The target was the bacterial crossover junction endodeoxyribonuclease RuvC: MIVMGIDPSTITTGYGIVTYEGNKILPVDFGVIRTNTAQALPSRLLTIFESMSLLIDRFHPDEIAVEEIFQARNAQMALKLGQARGVVILASALKDISTAEYSPREVKLAVVGYGNASKEQVRRMIRDLLSIHKERMEYDAADALAVAVCHCHRVGMRQRMSQ

The starting nanobody, numbered sequentially along its chain, was: QVQLVESGGGMVQPGGSLRLSCAASGFNFSARYMSWVRRAPGKGPEWVSTINGGGDITSYADSVKGRFTISRDNAKNTLYLQMNSLKPEDTALYYCARGLYGPKDIGGGHWGQGTQVTVSS

Structure prediction before any mutation:
Amino acid sequence: MIVMGIDPSTITTGYGIVTYEGNKILPVDFGVIRTNTAQALPSRLLTIFESMSLLIDRFHPDEIAVEEIFQARNAQMALKLGQARGVVILASALKDISTAEYSPREVKLAVVGYGNASKEQVRRMIRDLLSIHKERMEYDAADALAVAVCHCHRVGMRQRMSQ
Amino acid sequence: QVQLVESGGGMVQPGGSLRLSCAASGFNFSARYMSWVRRAPGKGPEWVSTINGGGDITSYADSVKGRFTISRDNAKNTLYLQMNSLKPEDTALYYCARGLYGPKDIGGGHWGQGTQVTVSS
């Protein structure tokens, strides 16, 4: 099973792709979708949408996991995150790929074991869990891999309950 | 109006290299994914490669993976294709395109006039 995790943002959206087989989670790819911050929001959302289409066609994810919006700094930040997230969900729907949504707390609990972990703690744990030691990893990519790992744990729980 | 002008084609021996360029104008280049498409003599169009607006995400047809590299310079509104280890089968008219991103999208979008690449002994 191929899982893509997404950490939406209008500036830098993280993506992380893993395989989940036999309770093993293996990295496939990770990185960011950068937008041109000198441009208006519609152009930045267009870049995110088009980039999602490319990723889906390149990696063929079976499921997509997206981080939910909680604890934004202010209402304007929350609105912008919602717009980026909506574009990600729309791109997934157009490709007939189901999406799962996870709160930041759920993701941190799944990866680090407690809900208030720092970005540095999340990235270190992702490197350890996925054996990614030398590659450059931006925080947004680490967060996206964490969303994918969180989803794999949920899939694993479903599978164990049906055995 | 959308304009796409390819350059850098030419004649080269098998195993050789070429770098294609595409000058883009009339649209928000840095927001859009861009593609290379080719048309070999007597054949229909073939998607070659696509790059996203930010330049972070690329994809390639199986026939060119490992030999071709797509890139872009958003400050110069220019798309590039570095072609290495060229084969006679790579002989084609190469087009810069906007609005298509894979083999299933072929036939859509805006295309330039093309630049000829000829690989022969």
């Amino acid at each position: 099973m191929i899982v893509m995790g997404i950490d939406p943002s209008t500036i830098t959206t993280g993506y992380g792709i893993v395989t989940y087989e036999g309770n093993k989670i293996l990295p496939v790819d990770f990185g960011v979708i950068r937008t041109n911050t000198a441009q208006a929001l519609p152009s930045r959302l267009l870049t995110i949408f088009e980039s999602m289409s490319l990723l889906i066609d390149r990696f063929h994810p079976d499921e997509i996991a997206v981080e939910e919006i909680f604890q934004a700094r202010n209402a304007q930040m929350a609105l912008k995150l919602g717009q980026a997230r909506g574009v990600v969900i729309l791109a997934s729907a157009l490709k007939d790929i189901s999406t799962a949504e996870y709160s930041p707390r759920e993701v941190k609990l799944a990866v680090v074991g407690y809900g208030n972990a720092s970005k540095e703690q999340v990235r270190r744990m992702i490197r350890d869990l996925l054996s990614i030691h030398k590659e450059r990893m931006e925080y947004d990519a680490a967060d996206a891999l964490a969303v994918a790992v969180c989803h794999c744990h949920r899939v694993g729980m479903r599978q164990r309950m049906s055995q | 109006q959308v304009q796409l002008v390819e350059s850098g084609g030419g004649m080269v021996q098998p195993g050789g290299s070429l770098r294609l360029s595409c000058a883009a104008s009339g649209f928000n280049f840095s927001a859009r994914y861009m593609s290379w498409v080719r048309r070999a003599p007597g054949k229909g169009p073939e998607w070659v490669s696509t790059i996203n607006g930010g330049g972070d995400i690329t994809s390639y047809a199986d026939s060119v993976k490992g030999r071709f590299t797509i890139s872009r310079d958003n400050a110069k509104n220019t798309l590039y294709l570095q072609m290495n280890s060229l084969k006679p089968e790579d002989t084609a008219l190469y087009y810069c395109a906007r609005g298509l991103y894979g083999p299933k999208d072929i036939g859509g979008g805006h295309w330039g006039q093309g630049t000829q690449v000829t690989v022969s002994s």

All structures and outcomes here were predicted computationally, not measured by experiment.

## Round 1: Gly54Gln

We began in the binder's CDR2 with Gly54Gln, which was disfavored by the calculation. The glycine had only grazed the target's Arg34 and Thr47, and with glutamine there the binder could not be placed reliably. Such faint contacts did not explain the loss, and the starting design remained the parent sequence.

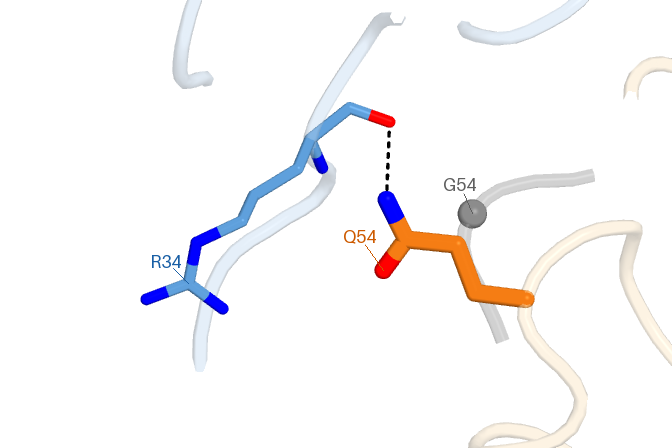
Gly54Gln beside target Arg34, with the old residue in gray, the new one in orange and the target in blue. These views use one predicted model apiece and draw its polar contacts as dashes; the text goes by what most predictions agree on, which may be fewer bonds.

## Round 2: Ala31Gln

Ala31Gln, in CDR1, came out far behind in the prediction and was dropped. The alanine had rested against target Ser43 while its backbone hydrogen-bonded to Thr47. The variant had no dependable binding mode, perhaps because a long, polar side chain fitted poorly against that helix.

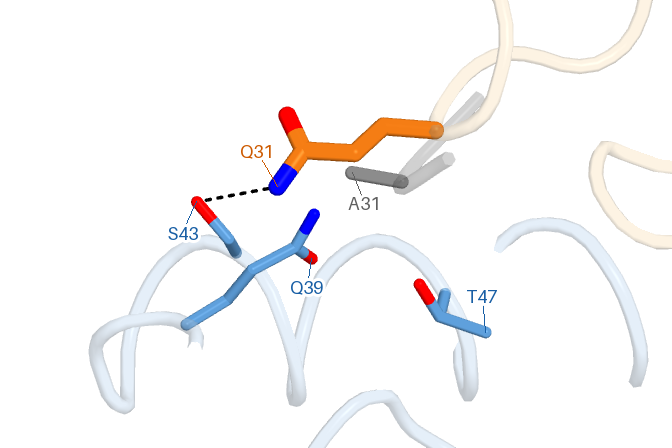
Ala31Gln with target Gln39, Ser43 and Thr47.

## Round 3: Gly54Ala

Gly54Ala was predicted to be very harmful, so glycine stayed. Its light touch on target Arg34 and Thr47 gave way to an uncertain complex. Notice that a methyl group fared worse than glutamine had, so bulk alone was an unlikely cause. Glycine's backbone freedom may have mattered in this parent sequence.

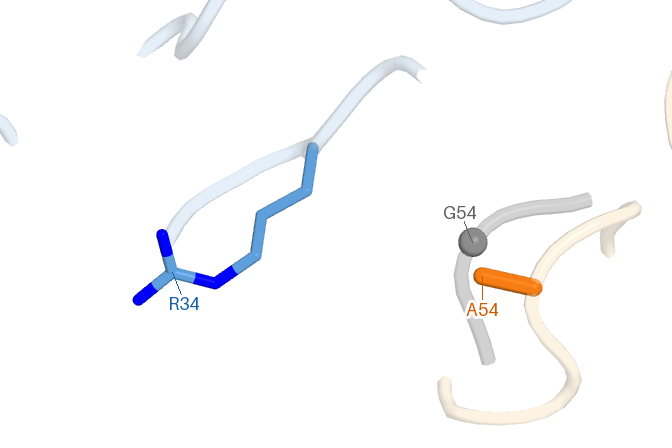
Gly54Ala next to target Arg34.

## Round 4: Gly54Asp, Asp56Ser and Lys104Thr

Together, Gly54Asp, Asp56Ser and Lys104Thr were strongly disfavored, and none was kept. The binder's Asp56 had lain against target Val32 and Arg34, making a salt bridge to that arginine and a hydrogen bond to its backbone. Gly54 had hardly reached the target, and Lys104 in CDR3 had no lasting contact. Without a trustworthy structure, the blame could not be divided.

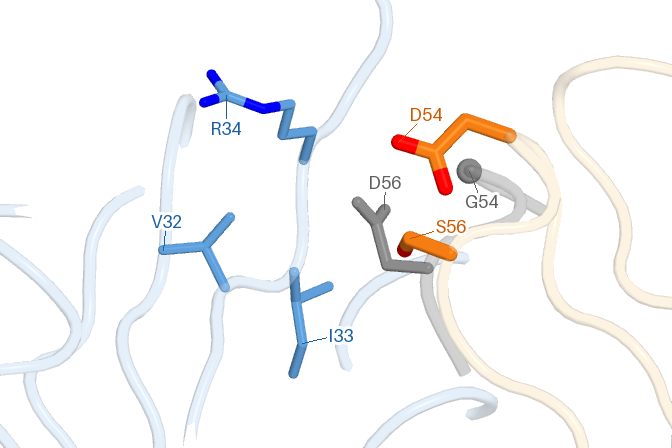
Asp56Ser and Gly54Asp near target Val32, Ile33 and Arg34.

## Round 5: Asn52Tyr

Next came Asn52Tyr in CDR2, which fell far behind in the prediction and was discarded. The asparagine had hydrogen-bonded to target Ser51, whereas the variant found no convincing position. A large ring probably could not fit where a short amide had met the helix.

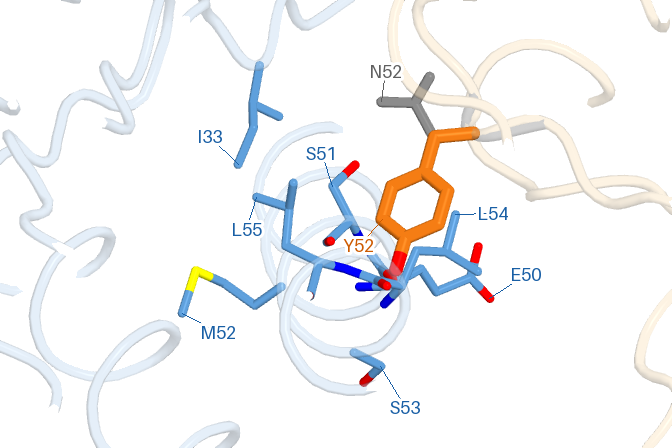
Asn52Tyr laid onto the parent sequence's pose, amid target residues including Glu50, Ser51 and Leu54.

## Round 6: Tyr101Arg

In CDR3, Tyr101Arg was favored by the calculation and entered the parent sequence. Tyrosine had touched the target's Ser53, Leu54 and Asp57, with hydrogen bonds to Asp57 and Lys95. Arginine kept the Leu54 contact and formed a salt bridge with Asp57. That pairing apparently outweighed the cost of bringing a positive charge near Lys95.

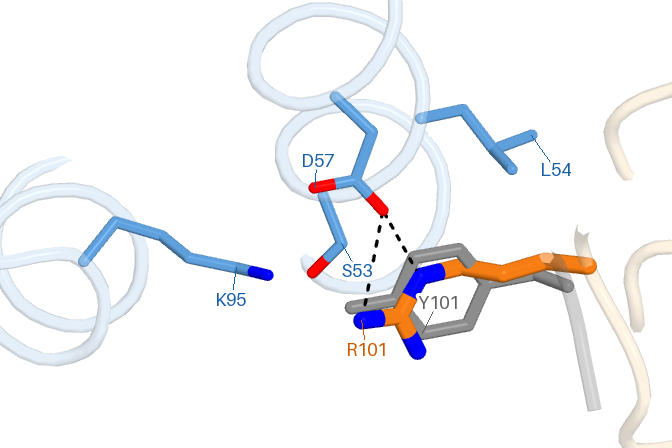
Tyr101Arg with target Ser53, Leu54, Asp57 and Lys95.

## Round 7: Ala31Thr, Asp56Thr and Gly109Gln

The combination of Ala31Thr, Asp56Thr and Gly109Gln was predicted to do great harm and was set aside. It put a hydroxyl where alanine had met target Ser43 and removed the charge that paired with target Arg34. The binder's Gly109, in CDR3, had made no persistent contact. No reliable complex emerged, and no single cause could be identified.

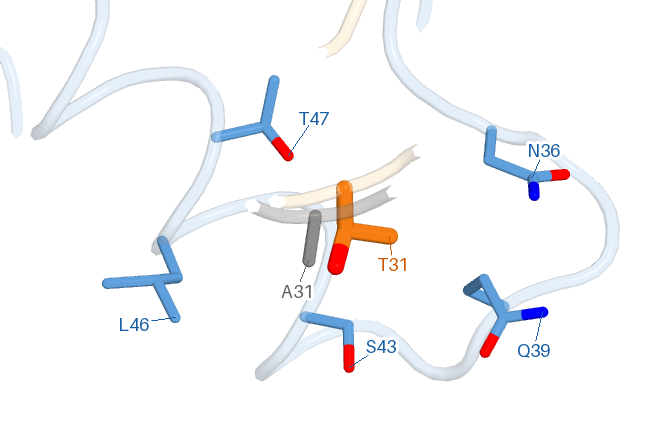
Ala31Thr among target Asn36, Gln39, Ser43, Leu46 and Thr47.

## Round 8: Gly54Asn, Asp56Ser and Arg101Phe

Gly54Asn, Asp56Ser and Arg101Phe trailed far behind in the prediction, leaving the parent sequence intact. Besides replacing the CDR2 glycine, they removed the binder's salt-bridge partners for target Arg34 and Asp57. Losing both could plausibly have hurt, but the modelled placement was too uncertain to tell.

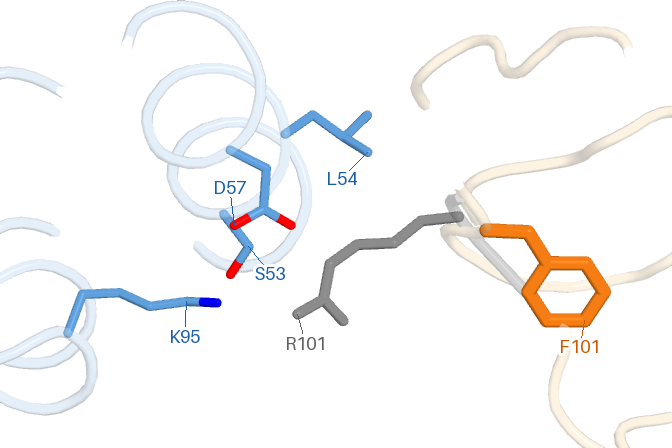
Arg101Phe superimposed on the parent sequence's pose, with target Ser53, Leu54, Asp57 and Lys95.

## Round 9: Ser30Leu, Ile57Trp and Thr58Met

Ser30Leu, Ile57Trp and Thr58Met were heavily disfavored as a set and went no further. The binder's Ser30 had hydrogen-bonded to target Asn36, its Ile57 had nestled against target Tyr15 and Leu55, and its Thr58 backbone had bonded to target Arg58. The variant could not be positioned with confidence. Tryptophan may have overfilled that hydrophobic patch, though it was never tested alone.

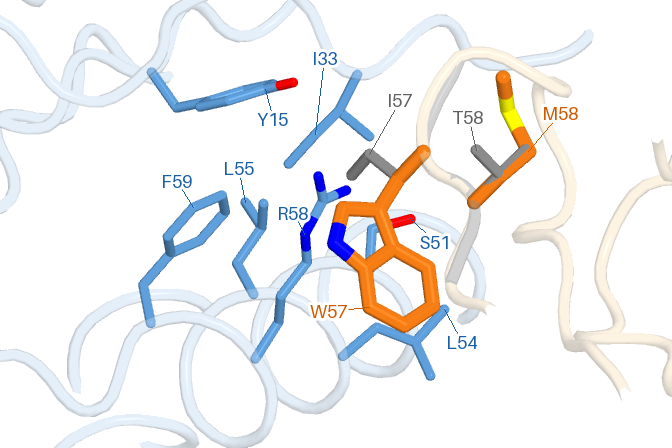
Ile57Trp and Thr58Met laid onto the parent sequence's pose, near target residues including Tyr15, Leu54, Leu55 and Arg58.

## Round 10: Tyr33Leu

Tyr33Leu, in CDR1, came out ahead in the prediction and was carried forward. Like tyrosine, leucine touched target Glu50 and Leu54 and made a backbone hydrogen bond to Glu50. The differences lay nearby: binder Asn52 now pressed against target Ser51, binder Ile57 reached target Leu54, and binder Arg101 shifted from target Leu54 to Ser53. The smaller hydrophobic side chain seemed to let its neighbors settle closer.

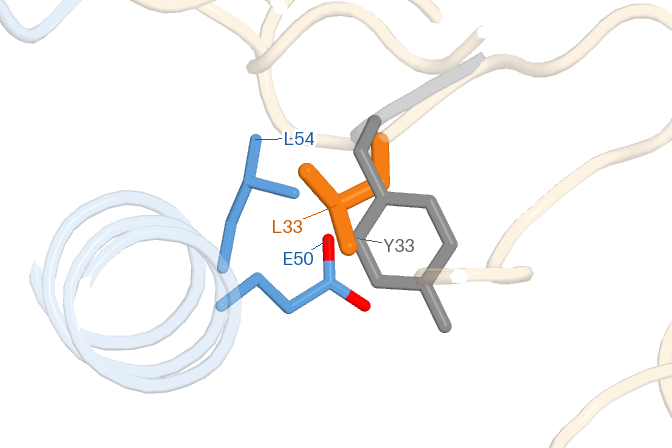
Tyr33Leu against target Glu50 and Leu54.

## Round 11: Ala31Val

Ala31Val was predicted to be harmless but no real help, so the parent sequence stood. Valine retained alanine's contacts with target Ser43 and Thr47 and also reached Gln39 and Leu46. Meanwhile, binder Asn28 lost its hydrogen bond to target Ser43, which may have cancelled the gain.

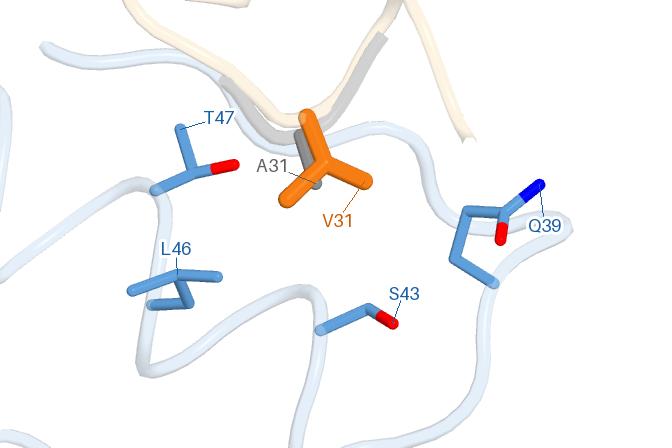
Ala31Val with target Gln39, Ser43, Leu46 and Thr47.

## Round 12: Arg32Phe, Leu33Ile and Gly53Leu

Arg32Phe, Leu33Ile and Gly53Leu were sharply disfavored by the calculation and were not kept. The binder's Arg32 had lain along target Leu46 and Glu50, forming a salt bridge with the latter that phenylalanine could not make. Isoleucine changed the branching beside target Leu54, and leucine added bulk where Gly53 had skimmed target Thr47. Any of these might have hurt, and there was no credible structure to consult.

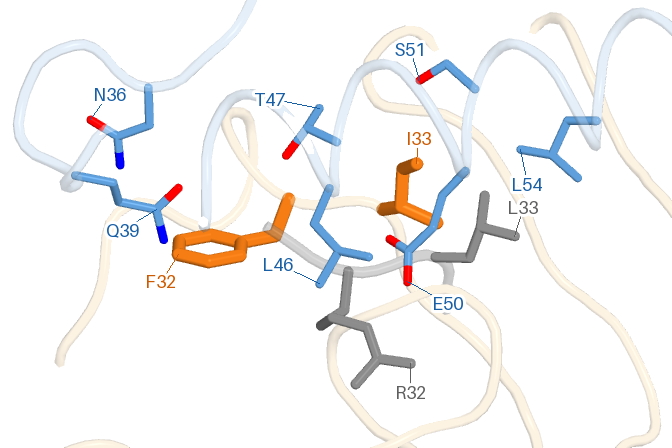
Leu33Ile and Arg32Phe with target residues including Leu46, Thr47, Glu50 and Leu54.

## Round 13: Ala31Val, Asp56Ser and Pro103Gly

Ala31Val, Asp56Ser and Pro103Gly were jointly predicted to be helpful, and all three joined the parent sequence. Valine kept target Ser43 and added Leu46, but lost the backbone bond to Thr47. Serine gave up aspartate's hold on target Arg34 and merely brushed Val32. Position 103, in CDR3, had no stable contact before or after.

Elsewhere, binder Ser59 gained contact with target Arg58, and binder Leu100 with target Leu54 and Asp57. Binder Ser30 lost its bond to target Asn36, while binder Arg101 left target Ser53 and the like-charged Lys95. Glycine may have let CDR3 rearrange, but the credit belonged to the combination.

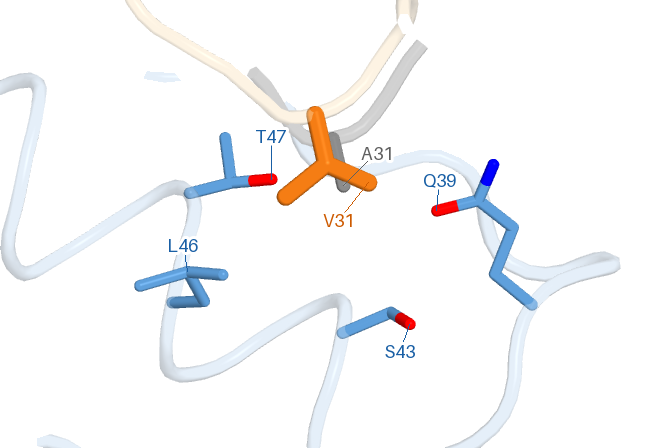
Ala31Val facing target Gln39, Ser43, Leu46 and Thr47.

## Round 14: Gly54Gln

Gly54Gln returned on this parent sequence, came out about level in the prediction, and was not adopted. Glycine by now had no consistent contact. Glutamine reached target Arg34, while binder Asn52 lost its packing against target Ser51. Compare that with round 1: the same mutation's effect depended on the sequence around it.

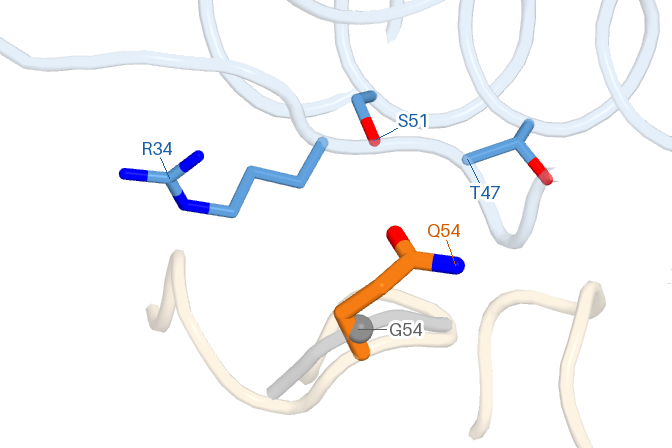
Gly54Gln near target Arg34, Thr47 and Ser51.

## Round 15: Arg101Phe

On its own, Arg101Phe was predicted to be severely harmful, and arginine was retained. It had leaned on target Asp57 and formed a salt bridge there, whereas phenylalanine found no steady partner. Binder Leu100 also lost target Leu54. Since tyrosine had hydrogen-bonded here, the site appeared to reward a polar partner for Asp57, preferably a positive one.

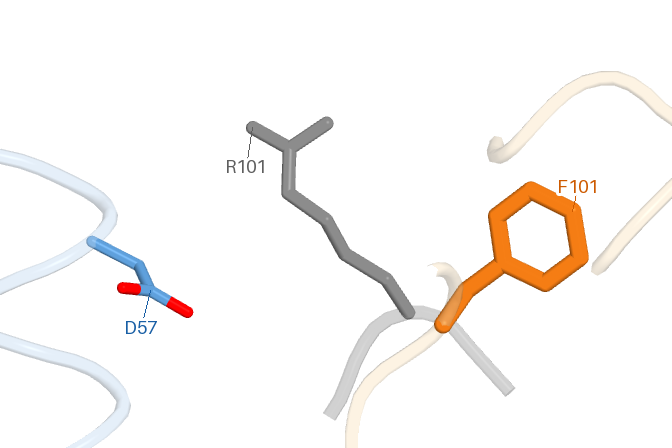
Arg101Phe beside target Asp57.

## Round 16: Leu33Ala

Leu33Ala came out behind in the prediction, so leucine stayed. Alanine preserved the backbone bond and packing with target Glu50 but no longer reached Leu54. Binder Val31 gained contacts, Leu100 traded one for another, and Ser30 lost its bond to target Gln39. A methyl group was probably too short for this hydrophobic spot.

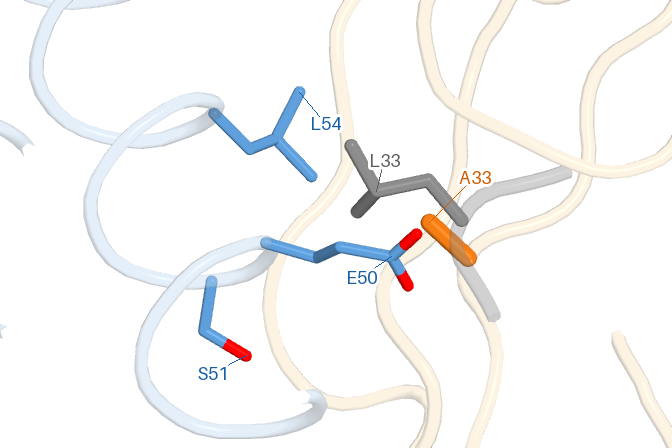
Leu33Ala with target Glu50, Ser51 and Leu54.

## What this target wanted

The best design came from round 13 and carried Ala31Val, Tyr33Leu, Asp56Ser, Tyr101Arg and Pro103Gly. It finished far ahead of the start in the prediction, with a confidently modelled interface.

Its sequence was: QVQLVESGGGMVQPGGSLRLSCAASGFNFSVRLMSWVRRAPGKGPEWVSTINGGGSITSYADSVKGRFTISRDNAKNTLYLQMNSLKPEDTALYYCARGLRGGKDIGGGHWGQGTQVTVSS

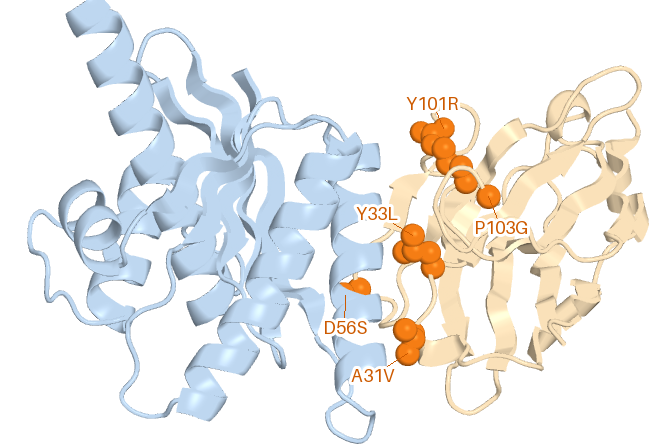
The final complex, with the target in pale blue, the binder in pale orange and the side chains that differ from the start as orange spheres.

So what did the predictions favor? At the center, they favored medium-sized, mostly hydrophobic side chains around target Leu54, supplied by the binder's Leu33, Thr50, Ile57 and Leu100. Ile57 also covered target Tyr15 and Leu55. At binder position 33, leucine did better than either tyrosine or alanine.

Around that patch, the favored design matched charges: binder Arg32 with target Glu50, binder Arg101 with target Asp57, and binder Asp105 with target Lys95. Only Arg101 was tested by single mutations. Short polar side chains added hydrogen bonds, from binder Asn28 and Ser30 to target Gln39, from Asn28 to target Ser43, and from binder Asn52 to target Ser51. The binder's Thr58 backbone held target Arg58, and position 31 suited a small nonpolar residue, alanine or valine.

The predictions argued against glutamine at binder position 31, tyrosine at 52 and phenylalanine at 101. Glycine was the safest choice at 54, although glutamine was tolerated in the final background. The salt bridge to target Arg34 was dispensable in the winning combination, where the modelled interface rested mainly on the target's helical face.